# Side-chain replacements in a minibinder against a Bacillota kinase domain protein

The target was a protein kinase domain-containing protein from Bacillota.

Target sequence: MRFLHKRRWCGKNYGNYKLIEPIGEGRYGVCYLAMTNDGNRVVIKRFKPRMFKKNKGKNAYEAVILSQIRHDAVPELLGIVNDNGLYGYVLELKQGKTVEVMLFKEKHMFTETEIFHIGSQLINVLKYLHGRGIVHRDIRIPNVLIDAGEVSLIDFGLARWADNEQYCFDQDFSYLGDFLLYLHYSSFKKKEGKGKRWYEELNLSETQIDFYKRLLRLKTPYASIEEVEKDFIRAFSDVKNKYI

Starting binder sequence: DIDPFLRLFFATILRRAYFQSPAAGKEAYKELKKEYPDDFGDSDDDDDYLDALIDFYGYTEDELDDFFDSFNYDFD

Here is the predicted structure of the unmutated complex.
């Protein structure tokens, strides 16, 4: 039933695009793999009419923000489609699998080296975004793609300009903390005699625990992504030394 | 004992929602209980969603209260 509903849009042309198959569903819309007239693959993020009307104005932030940035790890906004009842944004197709698929379908176990490289790339994306006054606000395992070690951060539907009131940079640090915990838990094996809190049961150094406590607001939050980067490098210094 | 990934999944959803507002936290908890009834029991205590924040993450009630007073509250 669910796939039949989403598939009614598939196989049809809308503007210069042919919808092929659904590839994801979010709160505000459904993402489709689509083909351009030139044979290139793109993503069409179709907005559901009820949710689009409910969040009018807020949906425009994604398009405006994406039009003002360019980064290899961020999908490019390629256009807008509004044809035969389909309204949506046309986005660059980023390669790879979501971390969600890697964790739950593939049962991938992330090594500390992988965590360091993934975290480093996300911090570099955040340095770019925060330097432009942009808060992503949705760094989560379904929104991070990995392709042969290369990270992409997708879904700017909740992204906003920072205002130091409702939209603060440390919101991204808070989400980054949860995201990195997911990676550490990929190899977790329960041990007798340990507590159930993440910092009691995970095999983390004291420096890593302190770093994550600050990301997660268990201690004074970081004031900037530059402070996060400094402590991230220190928290993973053993991995960094081995890599070099 | 609950699956560590499922526990983390619930905890992160509740933490995200609660730090938007206490009302969003309560709503997220109700939706999780509806979808995963075997993992939440039959308690009707509205404050049970705080258990994930306290027991898994290590927040105290005072820390949660102080955070919303200082950072992100707008109560009707």

Every structure and binding outcome here came from prediction, and none from experiment.

## Round 1: Asparagine 72 to histidine

The binder's Asn72, a loop residue with no stable target contact, became histidine. The replacement probably left the binder holding the target about as tightly, by prediction, and the starting design remained the incumbent. His72 only grazed target Glu165 and Gln166, apparently too lightly to matter.

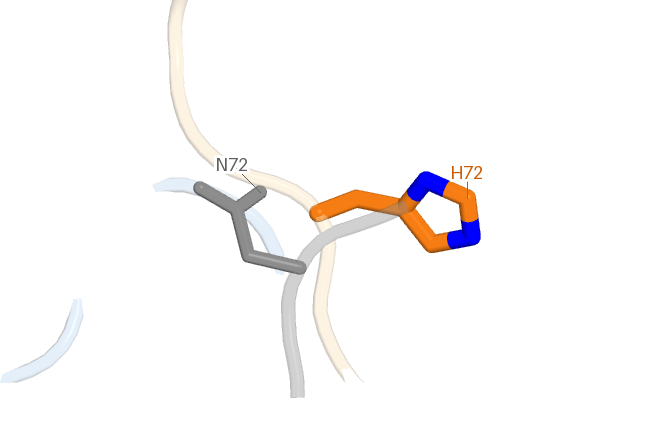
Asparagine 72 (gray) to histidine (orange), with no target residue, blue where shown, near enough to draw. Throughout, dashed lines are the polar contacts of just the one model drawn; a bond that most other predictions lack is treated as absent in the text.

## Round 2: Phenylalanine 75 to tyrosine

Binder Phe75, also in a loop and without a lasting partner, became tyrosine. Predicted binding held steady against the incumbent, which stayed. Tyr75 likewise found no partner on the target, so its added hydroxyl presumably had little to contribute.

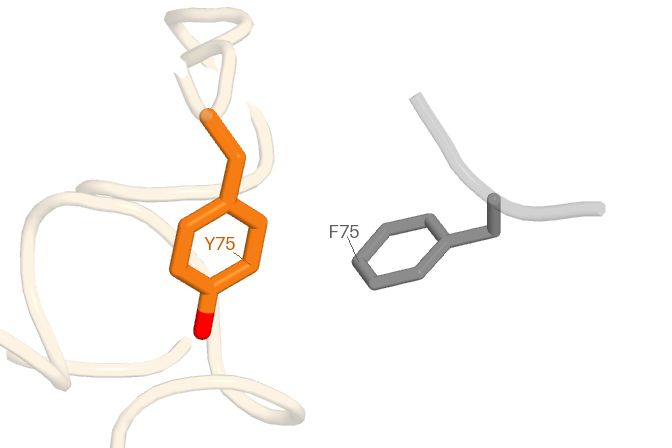
Phenylalanine 75 to tyrosine, with no target residue near enough to draw.

## Round 3: Arginine 15 to phenylalanine, isoleucine 54 to glutamine

In binder helix 1, Arg15 formed a salt bridge with target Asp178 and hydrogen bonds to Ser174 and the Leu216 backbone. In helix 3, the backbone of binder Ile54 bonded to target Arg197.

Together, the replacements sharply decreased predicted affinity and were discarded. The variant could not be placed reliably on the target. Phenylalanine offers neither the charge nor the hydrogen bond donors of arginine, a plausible cause, although Gln54 may have contributed.

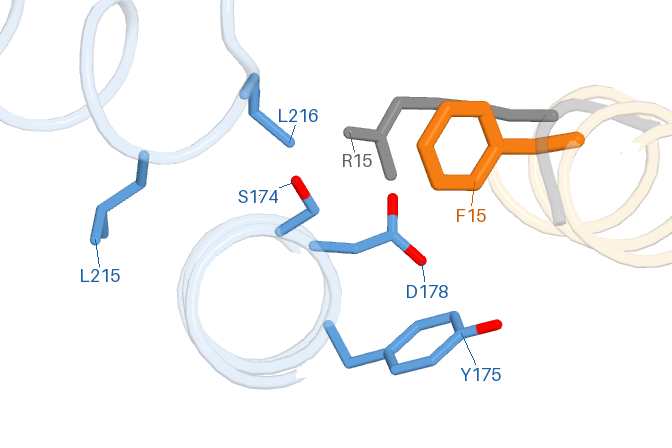
Arginine 15 to phenylalanine, beside target Ser174, Tyr175, Asp178, Leu215 and Leu216.

## Round 4: Glutamine 20 to methionine, isoleucine 54 to leucine

Binder Gln20, in helix 1, had no persistent target contact, while Ile54 made its backbone hydrogen bond to target Arg197.

The pair was predicted to leave the binder far less tightly bound and was dropped. No dependable binding arrangement emerged. The old contacts did not explain this, since leucine can make the same backbone bond. Both variants altered at position 54 fared badly, hinting that isoleucine's shape mattered, but neither isolated it.

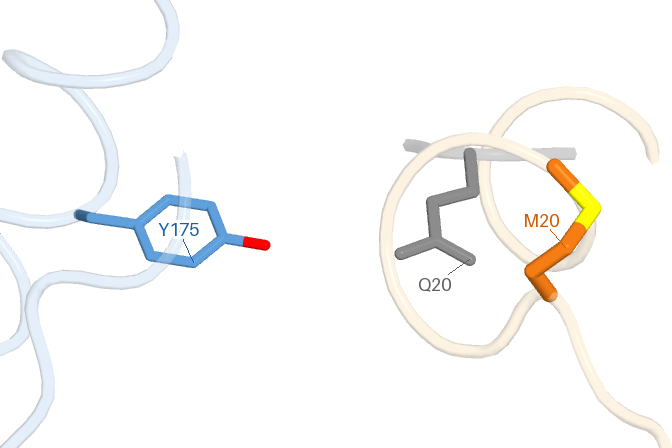
Glutamine 20 to methionine, near target Tyr175.

## Round 5: Leucine 8 to valine

Leu8, in binder helix 1, rested against target Tyr182 and Tyr185. With valine there, computed binding was about level with the incumbent, which was retained.

Val8 touched the same rings. Binder Arg16 gained a hydrogen bond to the target's Arg137 backbone and contact with Asp138 but stopped packing against Arg140, and binder Phe5 lost contact with target Tyr185. A smaller aliphatic group seemed sufficient for this aromatic surface.

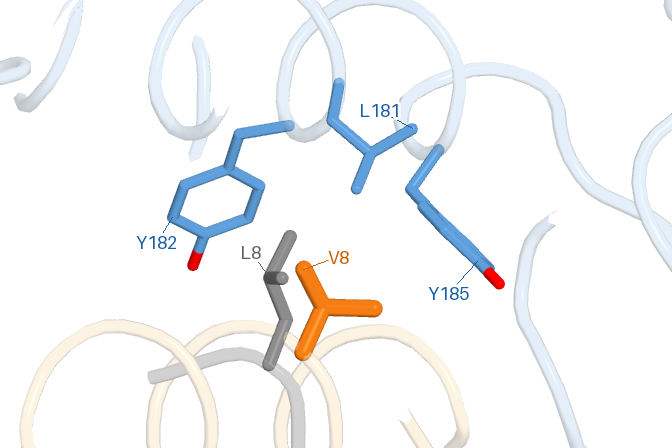
Leucine 8 to valine, beside target Leu181, Tyr182 and Tyr185.

## Round 6: Phenylalanine 56 to glycine

Phe56, in binder helix 3, lay against target Tyr185 and Trp198 and shared a backbone-to-backbone hydrogen bond with the latter. The change to glycine greatly decreased the binder's modelled affinity and was rejected.

The variant's position on the target was uncertain. Glycine removes the ring that met the target's aromatic residues, and its flexibility tends to weaken helices. Either effect could have unsettled this part of the interface, backbone bond included.

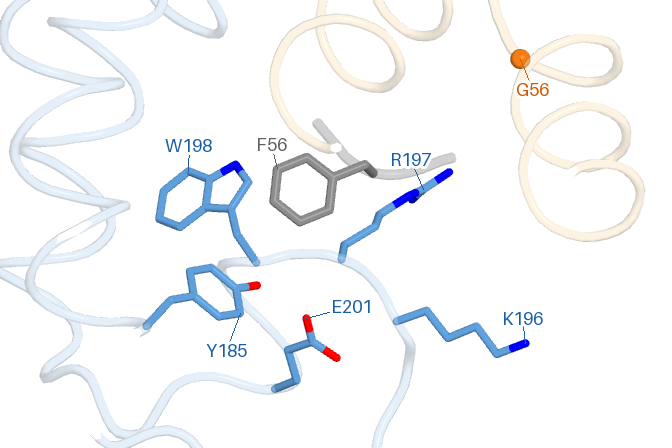
Phenylalanine 56 to glycine, with target Tyr185, Lys196, Arg197, Trp198 and Glu201.

## Round 7: Aspartate 1 to tyrosine, arginine 16 to leucine

Asp1, in the binder's opening loop, formed a salt bridge with target Lys190. Arg16, in helix 1, leaned on target Tyr175 and Arg140, despite sharing the latter's positive charge.

The replacements left a binder expected to hold the target much less tightly, and the incumbent stood. No trustworthy complex was obtained. Any relief of charge repulsion was apparently outweighed, perhaps by loss of the salt bridge, of arginine's long polar reach, or both.

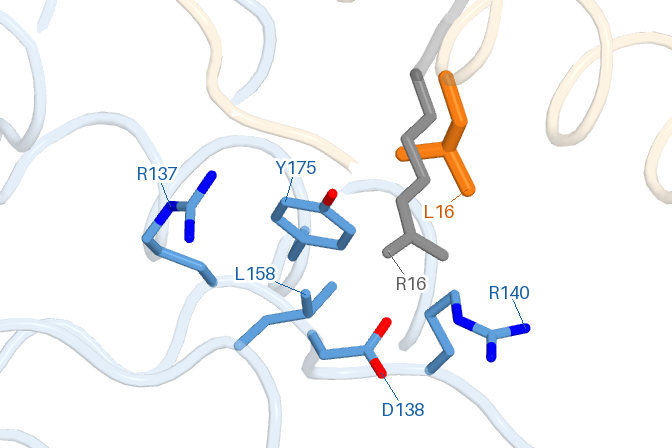
Arginine 16 to leucine, among target Arg137, Asp138, Arg140, Leu158 and Tyr175.

## Round 8: Arginine 16 to threonine, phenylalanine 56 to alanine

This round shortened both binder Arg16, which touched target Arg140 and Tyr175, and binder Phe56, which touched target Tyr185 and Trp198. Predicted binding deteriorated severely versus the incumbent, and neither replacement was kept.

New contacts could not be assigned with confidence. Alanine suits helices, so the result fitted a need for the Phe56 ring itself, although the loss of Arg16 could also have been responsible.

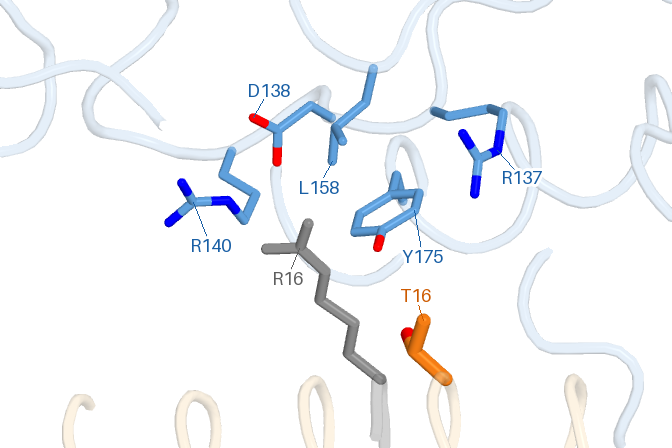
Arginine 16 to threonine, among target Arg137, Asp138, Arg140, Leu158 and Tyr175.

## Round 9: Isoleucine 2 to methionine

Ile2, in the binder's opening loop, had no consistent contact with the target. Changing it to methionine increased predicted affinity, and this variant became the incumbent.

Met2 merely brushed target Lys190, while binder Arg7 gained a hydrogen bond to the backbone of target Gly195. The flexible, unbranched methionine may have let this end of the binder settle better against the target loop, making the benefit largely indirect.

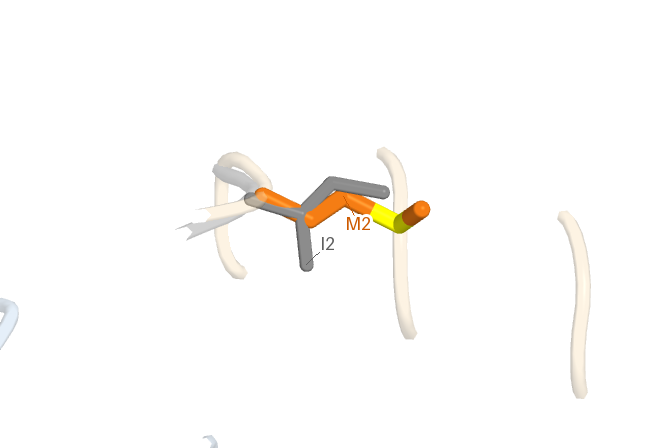
Isoleucine 2 to methionine, with no target residue near enough to draw.

## Round 10: Phenylalanine 75 to tyrosine

Binder Phe75, still without a regular target partner, was again replaced by tyrosine, now alongside Met2. In the prediction the binder held on about as tightly, so the incumbent stayed. Tyr75 again made no lasting contact, suggesting that this position lay outside the interface.

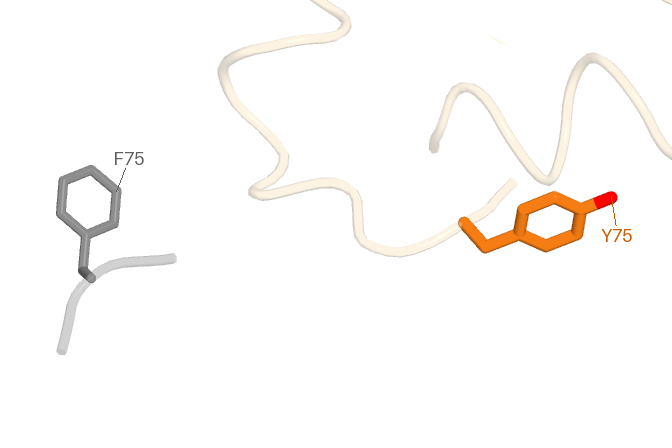
Phenylalanine 75 to tyrosine, with no target residue in drawing range.

## Round 11: Phenylalanine 5 to valine, tyrosine 59 to lysine

Phe5, in binder helix 1, nestled among target Leu103, Phe104, Tyr182, Tyr185 and Ser186. The binder's loop residue Tyr59 hydrogen-bonded to the target's Leu216 backbone and lay against Leu218.

Computed binding fell far below that of the incumbent, and the pair was discarded. The variant had no well-defined placement. Valine was probably too small for the broad, mostly hydrophobic site, and lysine a poor stand-in for tyrosine's ring and hydroxyl, but their effects could not be separated.

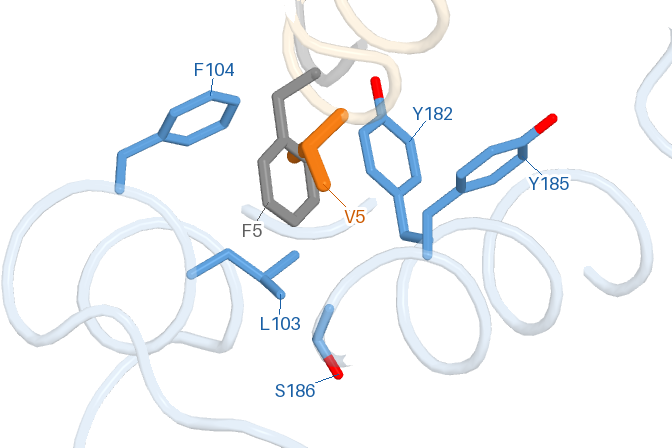
Phenylalanine 5 to valine, with target Leu103, Phe104, Tyr182, Tyr185 and Ser186.

## Round 12: Proline 4 to alanine, phenylalanine 9 to aspartate

In binder helix 1, Pro4 sat against target Phe188 and Lys190, and Phe9 lightly touched target Tyr182. The double replacement decreased the binder's expected affinity and was not carried forward.

Ala4 met target Tyr185 and Phe188, while Asp9 packed against Tyr182 and hydrogen-bonded to it. Binder Asp1 and Phe67 gained contact with target Phe188 and Arg217, respectively. However, Asp1 lost its backbone bond to target Lys190, and binder Arg7 lost its bond and packing with target Gly195. A looser hold on that loop, or the cost of placing a carboxylate on an aromatic surface, may have outweighed the gains.

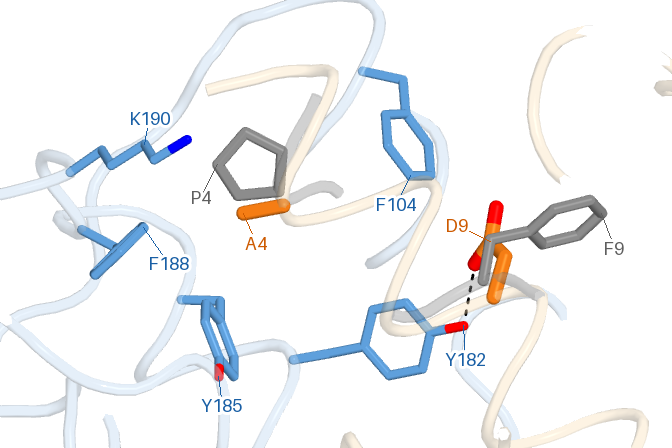
Proline 4 to alanine and phenylalanine 9 to aspartate, with target Phe104, Tyr182, Tyr185, Phe188 and Lys190.

## Round 13: Arginine 15 to methionine

The incumbent's Arg15 paired with target Asp178 and hydrogen-bonded to Ser174. Methionine was predicted to leave the binder far more weakly attached and was rejected.

No reliable docking was found. Unlike round 3, this replacement isolated position 15. Methionine is long and flexible but uncharged, so the site probably depended on the charge and hydrogen bonds of arginine's guanidinium group.

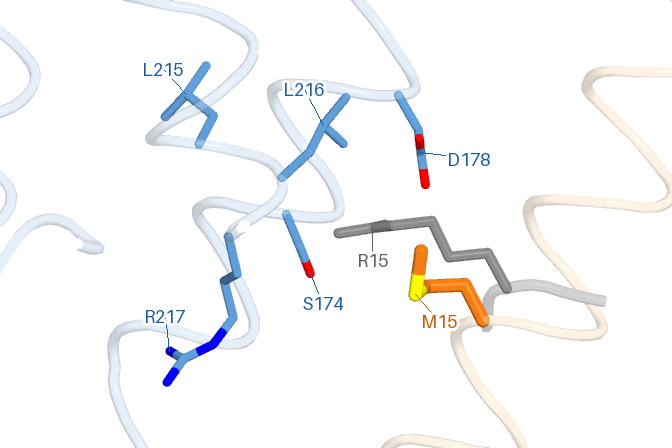
Arginine 15 to methionine, beside target Ser174, Asp178, Leu215, Leu216 and Arg217.

## Round 14: Phenylalanine 9 to tyrosine, glutamate 63 to glutamine

Binder Phe9 made glancing contact with target Tyr182, and Glu63, in helix 4, had no stable partner on the target. With both replaced, predicted binding improved, and the variant became the new incumbent.

Tyr9 still only skimmed Tyr182. Gln63 hydrogen-bonded to the backbone of target Leu218, and binder Phe67 came to rest against target Arg217. Glutamine's amide can donate a hydrogen bond to a backbone carbonyl, which charged glutamate cannot. That offered a likely explanation, though a contribution from Tyr9 was not excluded.

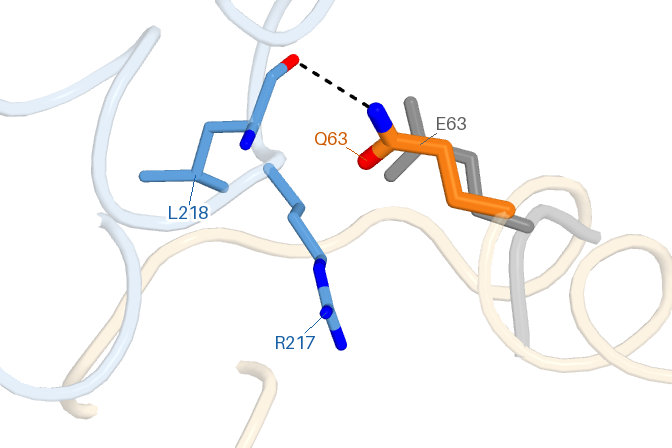
Glutamate 63 to glutamine, beside target Arg217 and Leu218.

## Round 15: Phenylalanine 19 to glutamate, glutamine 63 to tyrosine

Phe19, in binder helix 1, lay against target Arg217, while binder Gln63 bonded to the target's Leu218 backbone. The two changes greatly lowered computed affinity, and the incumbent was kept.

Glu19 scarcely reached target Ser174 and Arg217, forming no salt bridge. Tyr63 packed against Arg217 and bonded to its backbone. Binder Pro4 and Leu8 gained contact with target Tyr185 and Leu181, respectively. However, target Lys190 lost its bond to the Asp1 backbone and its packing with Pro4, and binder Arg7 lost its bond to target Gly195. Arg217 may have been better served by an aromatic face at position 19 than by an opposite charge, or the bulky Tyr63 may have shifted the binder.

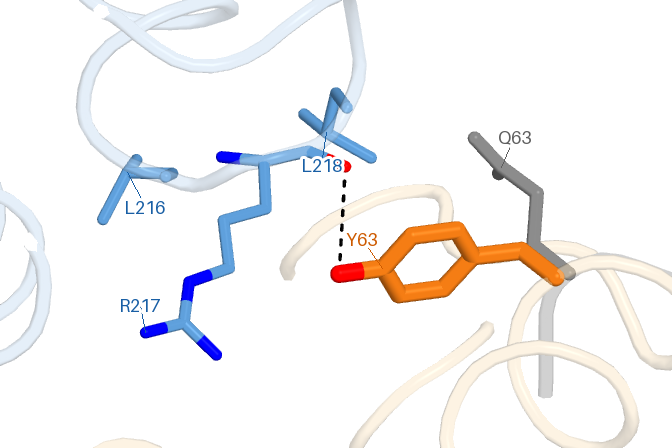
Glutamine 63 to tyrosine, beside target Leu216, Arg217 and Leu218.

## The final design and the target's preferences

The best design was that of round 14, carrying isoleucine 2 to methionine, phenylalanine 9 to tyrosine and glutamate 63 to glutamine. Its predicted binding was far better than the starting binder's, and its interface was modelled with confidence.

Final binder sequence: DMDPFLRLYFATILRRAYFQSPAAGKEAYKELKKEYPDDFGDSDDDDDYLDALIDFYGYTEDQLDDFFDSFNYDFD

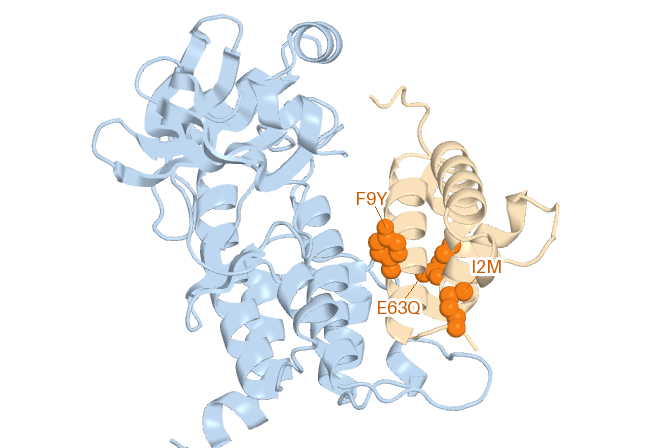
The final complex, with the target pale blue, the binder pale orange and side chains that differ from the start as orange spheres.

The predictions favored an interface carried by binder helices 1 and 3. Single replacements gave the clearest support to arginine at position 15, facing target Asp178 and Ser174, and phenylalanine at 56, against target Tyr185 and Trp198. Paired replacements suggested, less firmly, keeping aromatic rings at binder positions 5, 19 and 59, along with Asp1, Pro4, Arg16 and Ile54. Position 8 accepted leucine or valine, and the changes at 72 and 75 made little difference.

Around this core, the favored designs made hydrogen bonds to the backbones of target loops, from binder Arg7 to Gly195 when methionine occupied position 2, and from binder Gln63 to Leu218. Arg7 also paired with target Glu201, and binder Tyr57 bonded to target Asp178, though neither binder residue was varied.

The predictions disfavored variants that made the binder's arginines 15 or 16 hydrophobic or traded its interface rings for small or charged groups. New contacts elsewhere did not rescue variants that also loosened their hold on target Lys190 and Gly195.